How does a small protein get a grip on a helix where greasy side chains alternate with long, positively charged ones? That is the problem posed by the C-terminal end of our target, 6649_t:CDS:1 from Ambispora, whose sequence here may be one domain of the whole protein. A binder has to cover nonpolar surface while leaving the neighbouring charges either water or a partner.

The target sequence is: MKKFSRSWSISSTNNKNALSKTLNKSSNHESDYLDLKQVSFEKPVSWILVKQLKDEGEIAPDKLIYLNDLYGSLVIPRIYLGSRHAALDKDWLTDHNITHILTVAHNLKPAFPQEYAYKVIRIRDSPNENILEHFDSCHQFIEKALSDERSNVLIHCQAGISRSASALTAYLMKSQKMQYDKALTLVMSKRSFVCPNLGFRYQLQLYERLGCNQPKKHLQYWKFLIQLRGRALVE

The starting design, a 71-residue minibinder, is: MSNLKYKDNALEKLIEIAKNYMKELADYYNELSEEEKEELKPEIQDLLRDFIAFLKFHGKAIKEQKKRKAQ

Predicted starting complex, target first:
């Protein structure tokens, strides 16, 4: 019992040291950012360990931005934009008082369906996917969550770059009457590598032109849908 | 001549697109007021013409691709 506990402690110390080297290294190179992104994707890092390093001052100041990008970034009060890594880490979810999870990804299942309220939008990160038809229902889910003052929302996809960022941008445009450029700029100011794919950017701009409400009530939506469906037939 | 490379299931997808688009567009039209129907009629007719052209273009191109692959 004590021997196993000590062995676990040594292993935890080695993992902490490896993570500290990655996070404590000052970097002006894109490769370090890709390494952090890849750690999030291939081998999830425990939030408890990252928080210990933060509390001990073992994280370089310029890496603190990447720490948010690895998990989830607070964009506006009570709304986080994040990766699959955040959605799978119960300690992170608990520490940030997440109660509602909006998943915008093709093949990600709710990890804790008995403990959180989920909405799942099953789309790929592709310019040919119709995200526009989902913006109103995402807004309704977020508004319902926020009606309870104790609720916080995580909006996520695989990496928190395109799909979830688009849903949050649309939410800001509708809920705060923000222009597309201003809404996307706000999201990027809080999560710096946000970059919706070009099809989703077009659909966000179309959502704005349609008054951020009931896209299917407008003939422009139906013209868009023909074009979108044509692209989906080809490789 | 089309330079598009269609997916193997493109014909099945095109048929599904046609069914779903017509149903949804009919539902949209039927929810319009009589005044809106009269005002939007020319634009809806143009949209339907564009959709028929879409079906004709892709349907033909998919069939031609299948013929080339079977040879």
């Amino acid at each position: 019992m004590k021997k196993f506990s000590r062995s676990w402690s040594i292993s935890s110390t080695n993992n902490k040291n490896a993570l500290s080297k990655t996070l404590n290294k000052s970097s002006n190179h894109e490769s370090d950012y890709l390494d952090l992104k890849q750690v999030s994707f291939e081998k999830p890092v425990s939030w408890i360990l990252v928080k210990q390093l933060k509390d001990e001052g073992e994280i370089a100041p310029d890496k603190l931005i990447y720490l948010n990008d690895l998990y989830g970034s607070l964009v506006i009060p009570r709304i986080y934009l994040g990766s699959r890594h955040a959605a799978l880490d119960k300690d992170w979810l608990t520490d940030h008082n997440i109660t509602h999870i909006l998943t915008v990804a093709h093949n990600l299942k709710p990890a804790f369906p008995q403990e959180y309220a989920y909405k799942v939008i099953r789309i790929r990160d592709s310019p040919n996917e119709n995200i526009l038809e989902h913006f109103d229902s995402c807004h309704q889910f977020i508004e319902k969550a926020l009606s309870d003052e104790r609720s916080n929302v995580l909006i996520h996809c695989q990496a928190g770059i395109s799909r979830s960022a688009s849903a949050l941008t649309a939410y800001l445009m509708k809920s705060q009457k923000m222009q597309y450029d201003k809404a996307l700029t706000l999201v990027m100011s809080k999560r710096s590598f946000v970059c919706p794919n070009l099809g989703f950017r077009y659909q966000l701009q179309l959502y704005e032109r349609l008054g951020c409400n009931q896209p299917k009530k407008h003939l422009q939506y139906w013209k868009f849908l023909i074009q979108l469906r044509g692209r989906a037939l080809v490789e | 001549m089309s330079n598009l490379k269609y997916k193997d299931n493109a014909l099945e997808k095109l048929i599904e697109i046609a069914k779903n688009y017509m149903k949804e567009l009919a539902d949209y039209y039927n929810e319009l007021s009589e005044e809106e129907k009269e005002e939007l009629k020319p634009e809806i007719q143009d949209l339907l013409r564009d959709f028929i052209a879409f079906l004709k273009f892709h349907g033909k191109a998919i069939k031609e691709q299948k013929k080339r692959k079977a040879q």

The structures and outcomes are all computational, with a model's prediction rather than an assay deciding each verdict.

The site runs from target Lys216 to Glu235. Its nonpolar surface comes from Leu219, Trp222, Leu225, Ile226, Leu233 and Val234, and its positive charges from Lys216, Lys217, Lys223 and Arg229. The binder lays two helices along this stretch, and its N-terminal loop follows the target's last few residues. We compare each design with the template, meaning the best design so far, beginning with the starting sequence.

Per the model, K5W+A10L probably lowers affinity for the target sharply. In the template, binder Lys5 lies in the loop and forms a backbone hydrogen bond with target Glu235, while Ala10 in helix 1 just grazes target Leu233. The mutant cannot be placed reliably on the target, so we have no new contacts to read and cannot divide the blame. We keep the template.

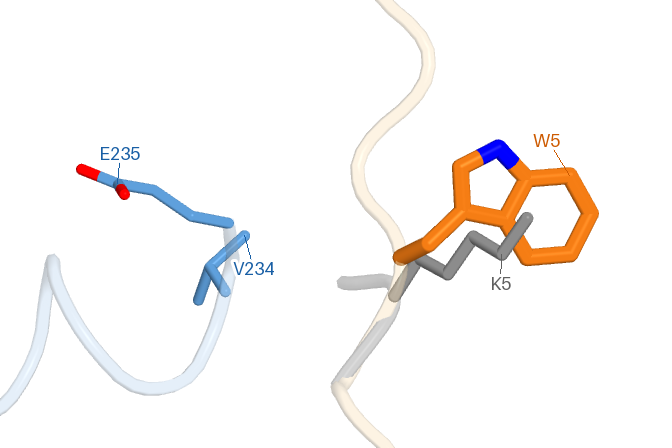
K5W beside target Val234 and Glu235, with the old side chain in gray, the new one in orange and target residues in blue. Here and below, any dashes link polar atoms that lie close in one sampled model; only those that persist from model to model count as bonds in the text.

With K7Y, the binder is predicted to bind much less tightly. Binder Lys7, in the loop, hydrogen bonds to the backbone of target Ala232, pairs its own backbone with that of Leu233, and rests against Leu233, Val234 and Glu235. With tyrosine there, no trustworthy complex emerges. A flexible, positive side chain plausibly suits the exposed carbonyls at a helix end better than a rigid ring does. Lys7 stays.

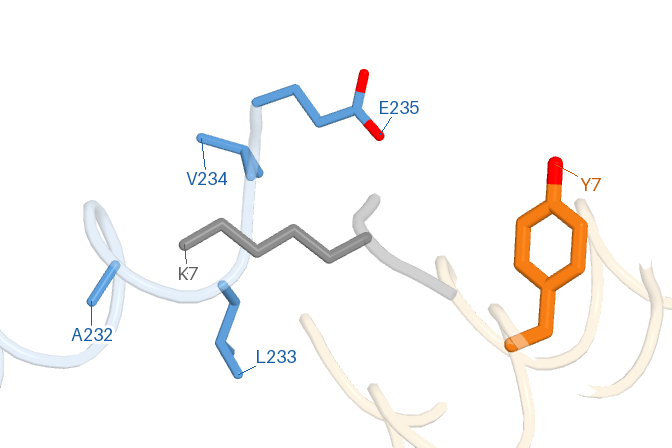
K7Y, laid onto the template's pose, with target Ala232, Leu233, Val234 and Glu235.

K5A is worth a look, because it impairs predicted binding. The backbone hydrogen bond from this loop position to target Glu235 survives, so the contacts do not explain the loss. Lysine may offer some longer-range attraction to the acidic end of the target, but that is a guess. The template is unchanged.

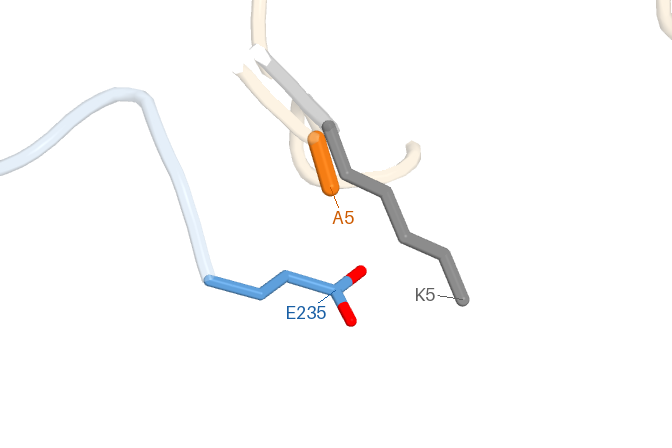
K5A next to target Glu235.

For the modelled complex, E43D+L47F is a strongly affinity-reducing change. Both positions are in binder helix 2, where Glu43 leans on target Leu219 and Leu47 on Trp222 and Lys223. One side chain gets shorter and the other bulkier. Either could spoil the fit, and without a dependable pose for the mutant we cannot say which. Neither is kept.

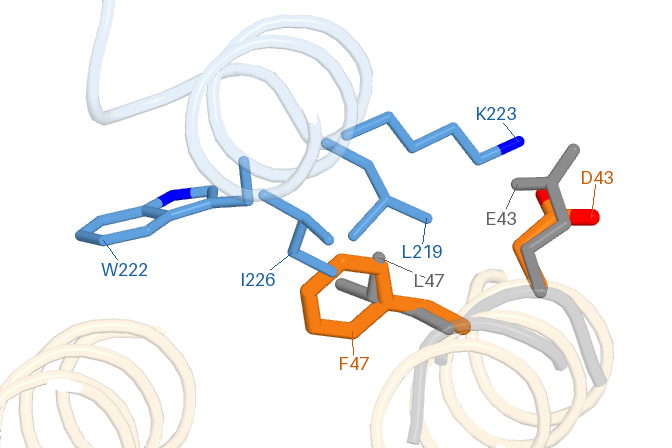
E43D+L47F with target Leu219, Trp222, Lys223 and Ile226.

According to the model, D50Q probably boosts affinity. Neither aspartate nor glutamine at this helix 2 position holds a steady contact with the target, so no direct interaction accounts for the gain. Glutamine removes a charge and generally favors a helix more than aspartate does, which may steady the binder. This design becomes the template.

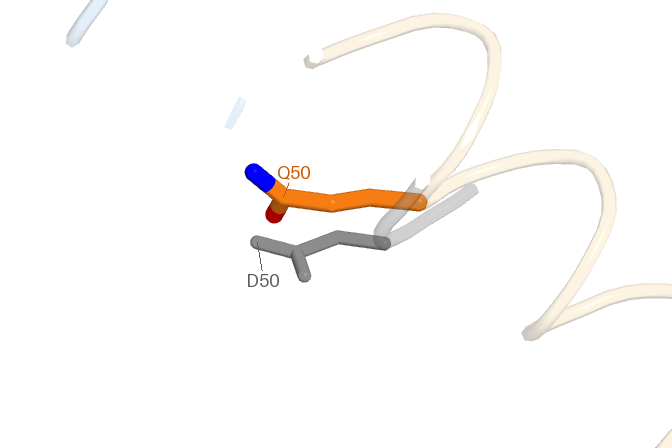
D50Q, with no target residue near enough to be drawn.

With L25A+Y28F, the binder appears in the prediction to bind less tightly. In helix 1, Leu25 sits against target Trp222, which alanine hardly reaches. Binder Tyr28 touches target Lys216, Lys217 and Trp222, and phenylalanine keeps the last two while exchanging Lys216 for Leu219. Reduced cover of the tryptophan is a reasonable explanation, although the missing hydroxyl may also matter. We discard both mutations.

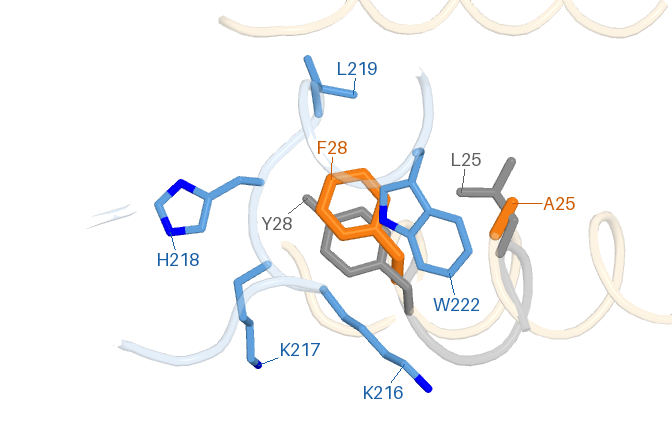
L25A+Y28F with target Lys216, Lys217, His218, Leu219 and Trp222.

Consider K7S+E34P, which impairs computed binding. Serine in the binder loop loses the hydrogen bonds that Lys7 makes to target Ala232 and Leu233, and only brushes Leu233 and Glu235. Position 34 in helix 2 has no lasting target contact as either residue. The loop is the likelier culprit, given K7Y, but the proline is not tested separately. The template stands.

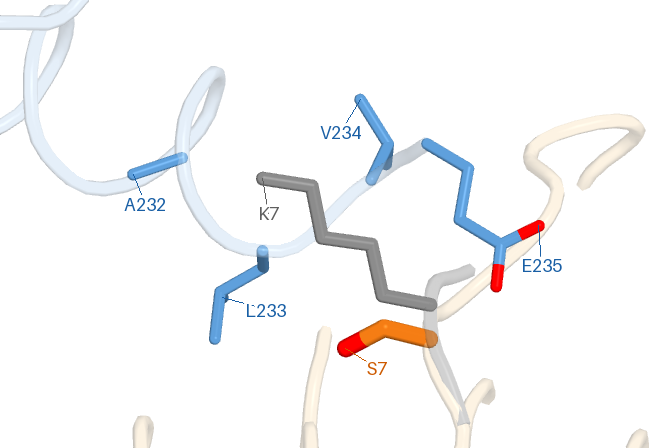
K7S with target Ala232, Leu233, Val234 and Glu235.

In complex with the target, the L4F+L47M variant is predicted to be affinity-reducing. Phenylalanine in the binder loop meets target Val234 just as leucine does. Met47 in helix 2 retains target Trp222 and Lys223 and adds Leu219, but in helix 1, Tyr21 loses target Leu225 and Leu25 loses Trp222. A local gain may therefore come at the price of unseating the neighbouring helix. We carry neither mutation forward.

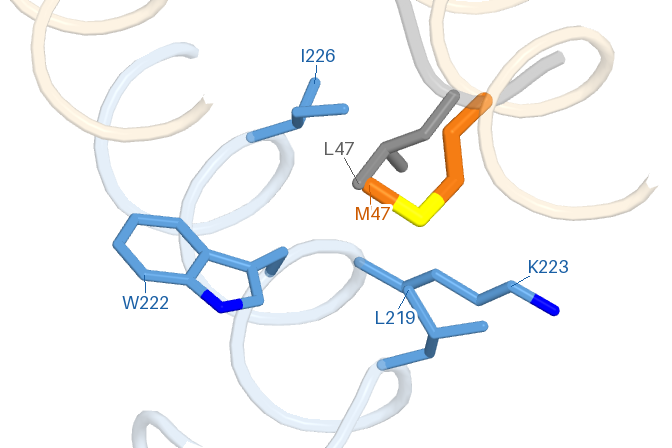
L47M among target Leu219, Trp222, Lys223 and Ile226.

Per the model, E12P+E31D probably does not alter affinity. Neither helix 1 position engages the target steadily before or after, and the starting design's salt bridge from binder Glu31 to target Lys217 is already absent in this template. Binder Lys13 picks up a contact with target Leu233. Proline usually disturbs a helix, but may be tolerated this near its beginning. With no clear gain, we retain the template.

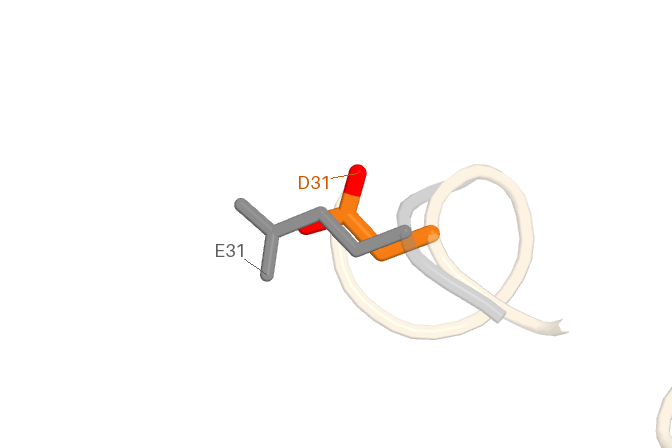
E31D, with no target residue close enough to show.

With A10I+Y28F, the binder is expected to bind far less tightly. The template has Ala10 at the edge of target Leu233 and Tyr28 against target Lys216, Lys217 and Trp222, whereas the mutant's placement is too uncertain to interpret. Both designs with a large residue at binder position 10 have now fared very poorly, which suggests crowding. However, Y28F also belongs to an earlier losing pair. Both are dropped.

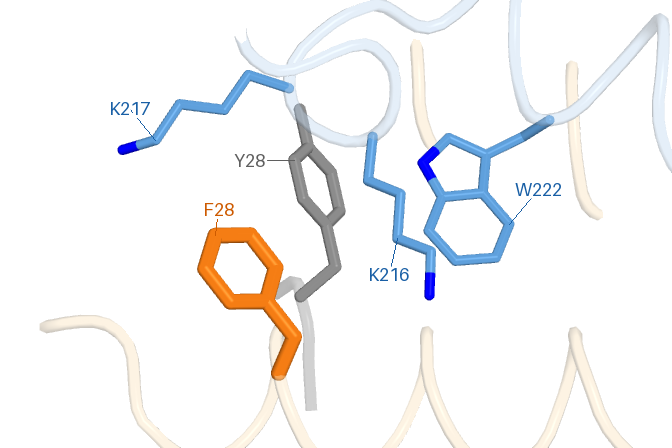
Y28F, superimposed on the template's pose, with target Lys216, Lys217 and Trp222.

D8S+A10T deserves attention, because it weakens modelled binding. Binder position 8, in the loop, makes no consistent target contact either way. Thr10 now presses on target Leu233, while binder Leu14 loses its contact with that residue. Perhaps a larger side chain at position 10 displaces a better partner for Leu233, though D8S may contribute. We leave the template as it is.

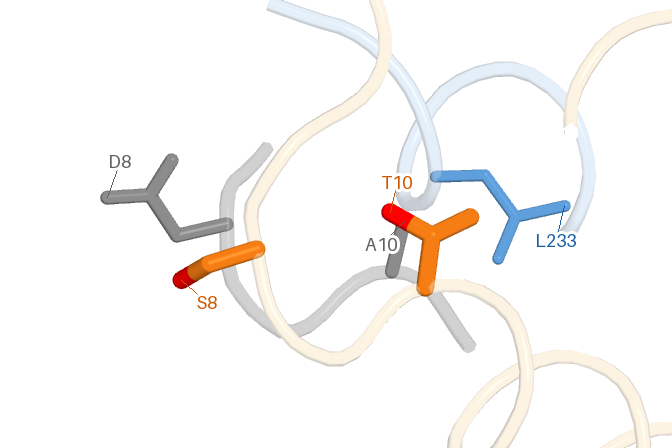
D8S+A10T near target Leu233.

For the predicted complex, Y21M+R49K is an affinity-enhancing change. Tyr21 in binder helix 1 hydrogen bonds to the backbone of target Trp222 and lies against Trp222, Leu225 and Ile226. Methionine gives up Trp222, keeps Leu225 and Ile226, and reaches Arg229. Its flexible, nonpolar chain may fit well enough to outweigh a lost hydrogen bond. Position 49 in helix 2 has no steady target contact, but an indirect contribution remains possible. Both mutations enter the template.

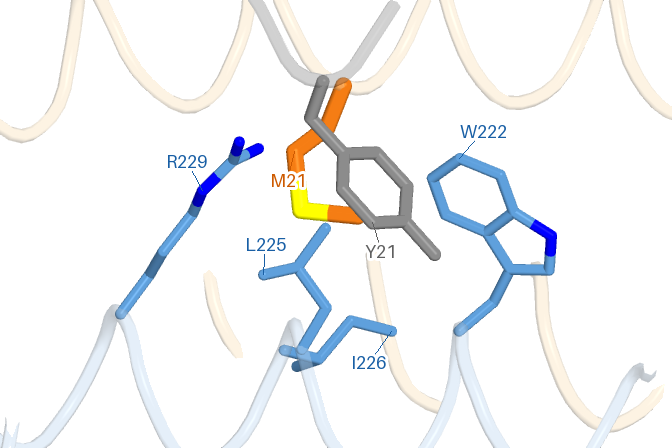
Y21M with target Trp222, Leu225, Ile226 and Arg229.

By the model's estimate, L14F+P42E probably raises affinity. Phe14 in helix 1 covers target Leu233, as leucine does, but offers a broader surface. Position 42 stays out of the interface, yet other helix 2 residues gain contacts: Asp46 forms a salt bridge with target Lys223, Gln50 settles against the same lysine, and His58 meets target Gly230. Replacing proline may let this helix seat better, or the new ring may shift the binder. We adopt the pair without knowing each one's share.

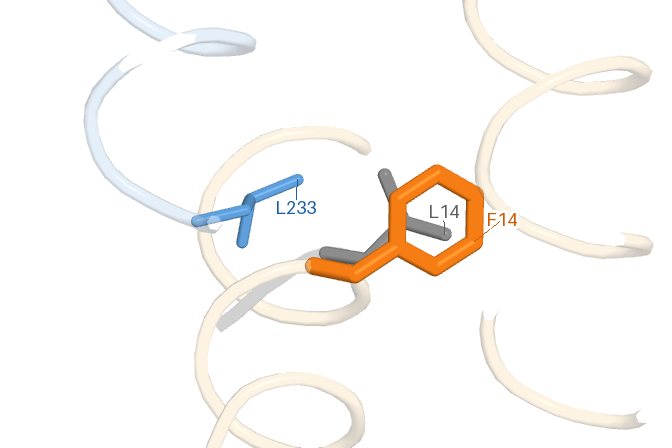
L14F against target Leu233.

With S33T+K63L, the binder is predicted to bind about as tightly as before. Position 33, in the loop between the helices, and position 63, in helix 2, have no persistent contact with the target in either design. A new hydrophobic side chain presumably earns little when it has no target surface to cover. Neither mutation is retained.

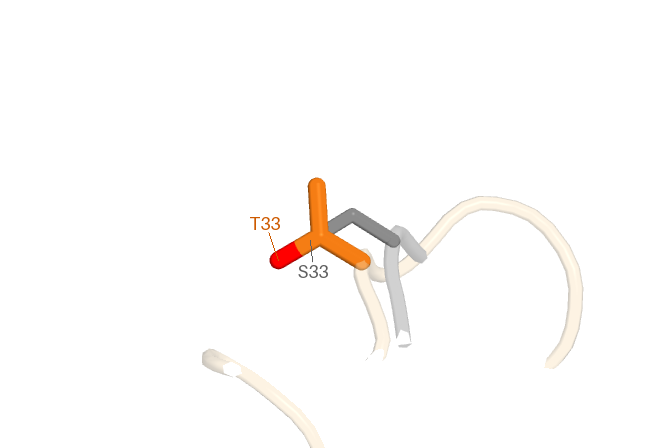
S33T, with no target residue within drawing range.

Now take I17F+L40W, which severely impairs predicted binding. Ile17 in binder helix 1 contacts target Arg229 and Leu233, whereas phenylalanine contacts Arg229 and Gly230, and binder His58 loses Gly230. In helix 2, tryptophan touches target Leu219 just as Leu40 does. The ring at position 17 may abandon a useful nonpolar partner and intrude on helix 2, although the tryptophan's bulk could also hurt. We keep the template.

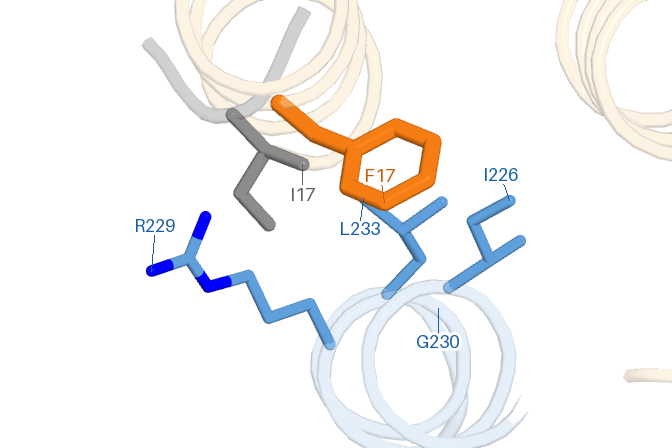
I17F with target Ile226, Arg229, Gly230 and Leu233.

For the binder in its computed complex, K13Q is an affinity-neutral change. Lys13 in helix 1 only skims target Leu233, and glutamine skims Ala232 and Leu233. At this margin of the interface, the positive charge seems to matter little. The template keeps its lysine.

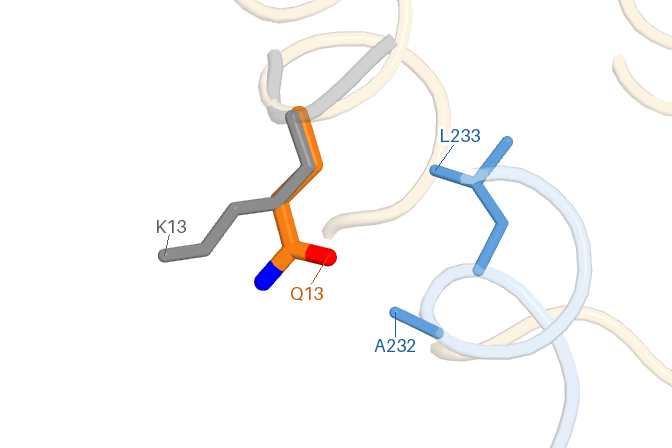
K13Q near target Ala232 and Leu233.

Per the model, A53S probably leaves affinity where it is. This helix 2 position makes no stable target contact as alanine or serine, so the added hydroxyl apparently has nothing to offer the interface. We do not carry it forward.

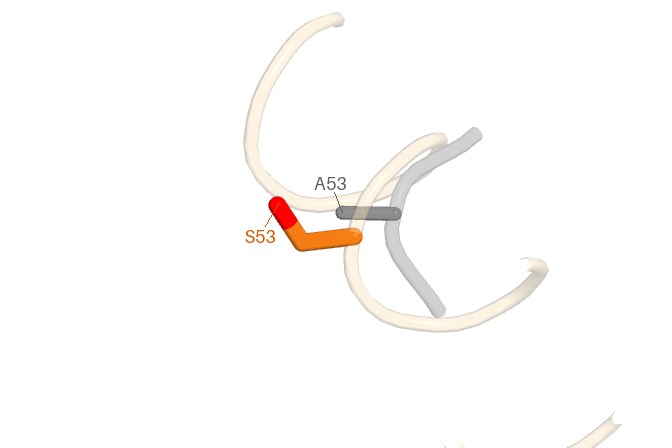
A53S, with no target residue close enough to appear.

With K5Y+H58N, the binder appears in the model to bind just as tightly. Tyr5 preserves the loop's backbone hydrogen bond with target Glu235. In helix 2, Asn58 keeps target Leu233 but loses Gly230, while binder Phe54 gains Leu233. Lysine is thus dispensable at position 5 in this setting, despite the K5A result, though the two mutations could be offsetting each other. The template is unchanged.

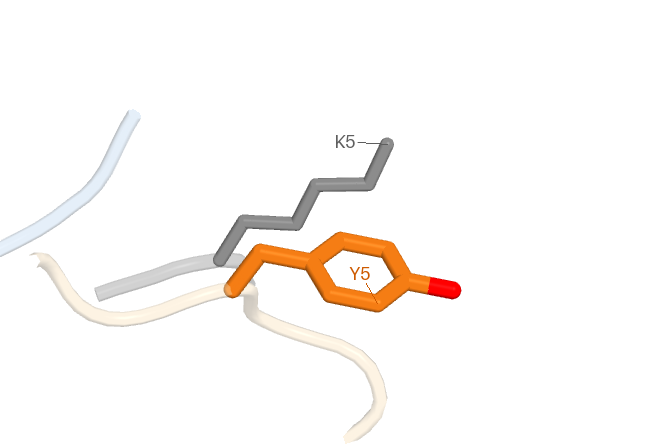
K5Y, with no target residue near enough to be included.

The best design overall is the template reached with L14F+P42E. It carries L14F+Y21M+P42E+R49K+D50Q, has a confidently modelled interface, and is predicted to bind far better than the starting design.

Its sequence is: MSNLKYKDNALEKFIEIAKNMMKELADYYNELSEEEKEELKEEIQDLLKQFIAFLKFHGKAIKEQKKRKAQ

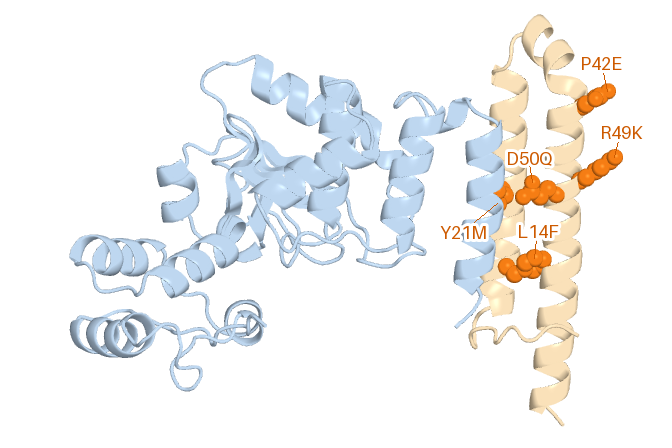
The whole final complex, with the target in pale blue, the binder in pale orange and the side chains that differ from the start as orange spheres.

What does this target want from a binder? The predictions favor a well-fitted, largely nonpolar face along its helix. From binder helix 1, Phe14 and Ile17 cover target Leu233, flexible Met21 meets target Leu225, Ile226 and Arg229, and Leu25 and Tyr28 cover target Trp222. From helix 2, Leu40, Glu43 and Leu47 gather around target Leu219, while aromatic Phe51 and Phe54 lie on target Ile226. Acidic side chains answer the target's charges, with binder Glu24 pairing with Arg229 and binder Asp46 with Lys223. These two acids and the two helix 2 phenylalanines are never mutated, so their roles rest on the modelled structure alone.

At the target's tail, the predictions favor a loop that pairs backbone with backbone through binder positions 5 and 7, with lysine at 7. They also lean toward helix-friendly residues in helix 2, namely glutamine at 50 and, less certainly, glutamate at 42. They disfavor tyrosine at 7 and alanine at 5. On the weaker evidence of paired mutations, they also argue against enlarging binder Ala10, shortening Lys7 or Leu25, putting a ring at 17, and replacing Tyr28 or Leu47.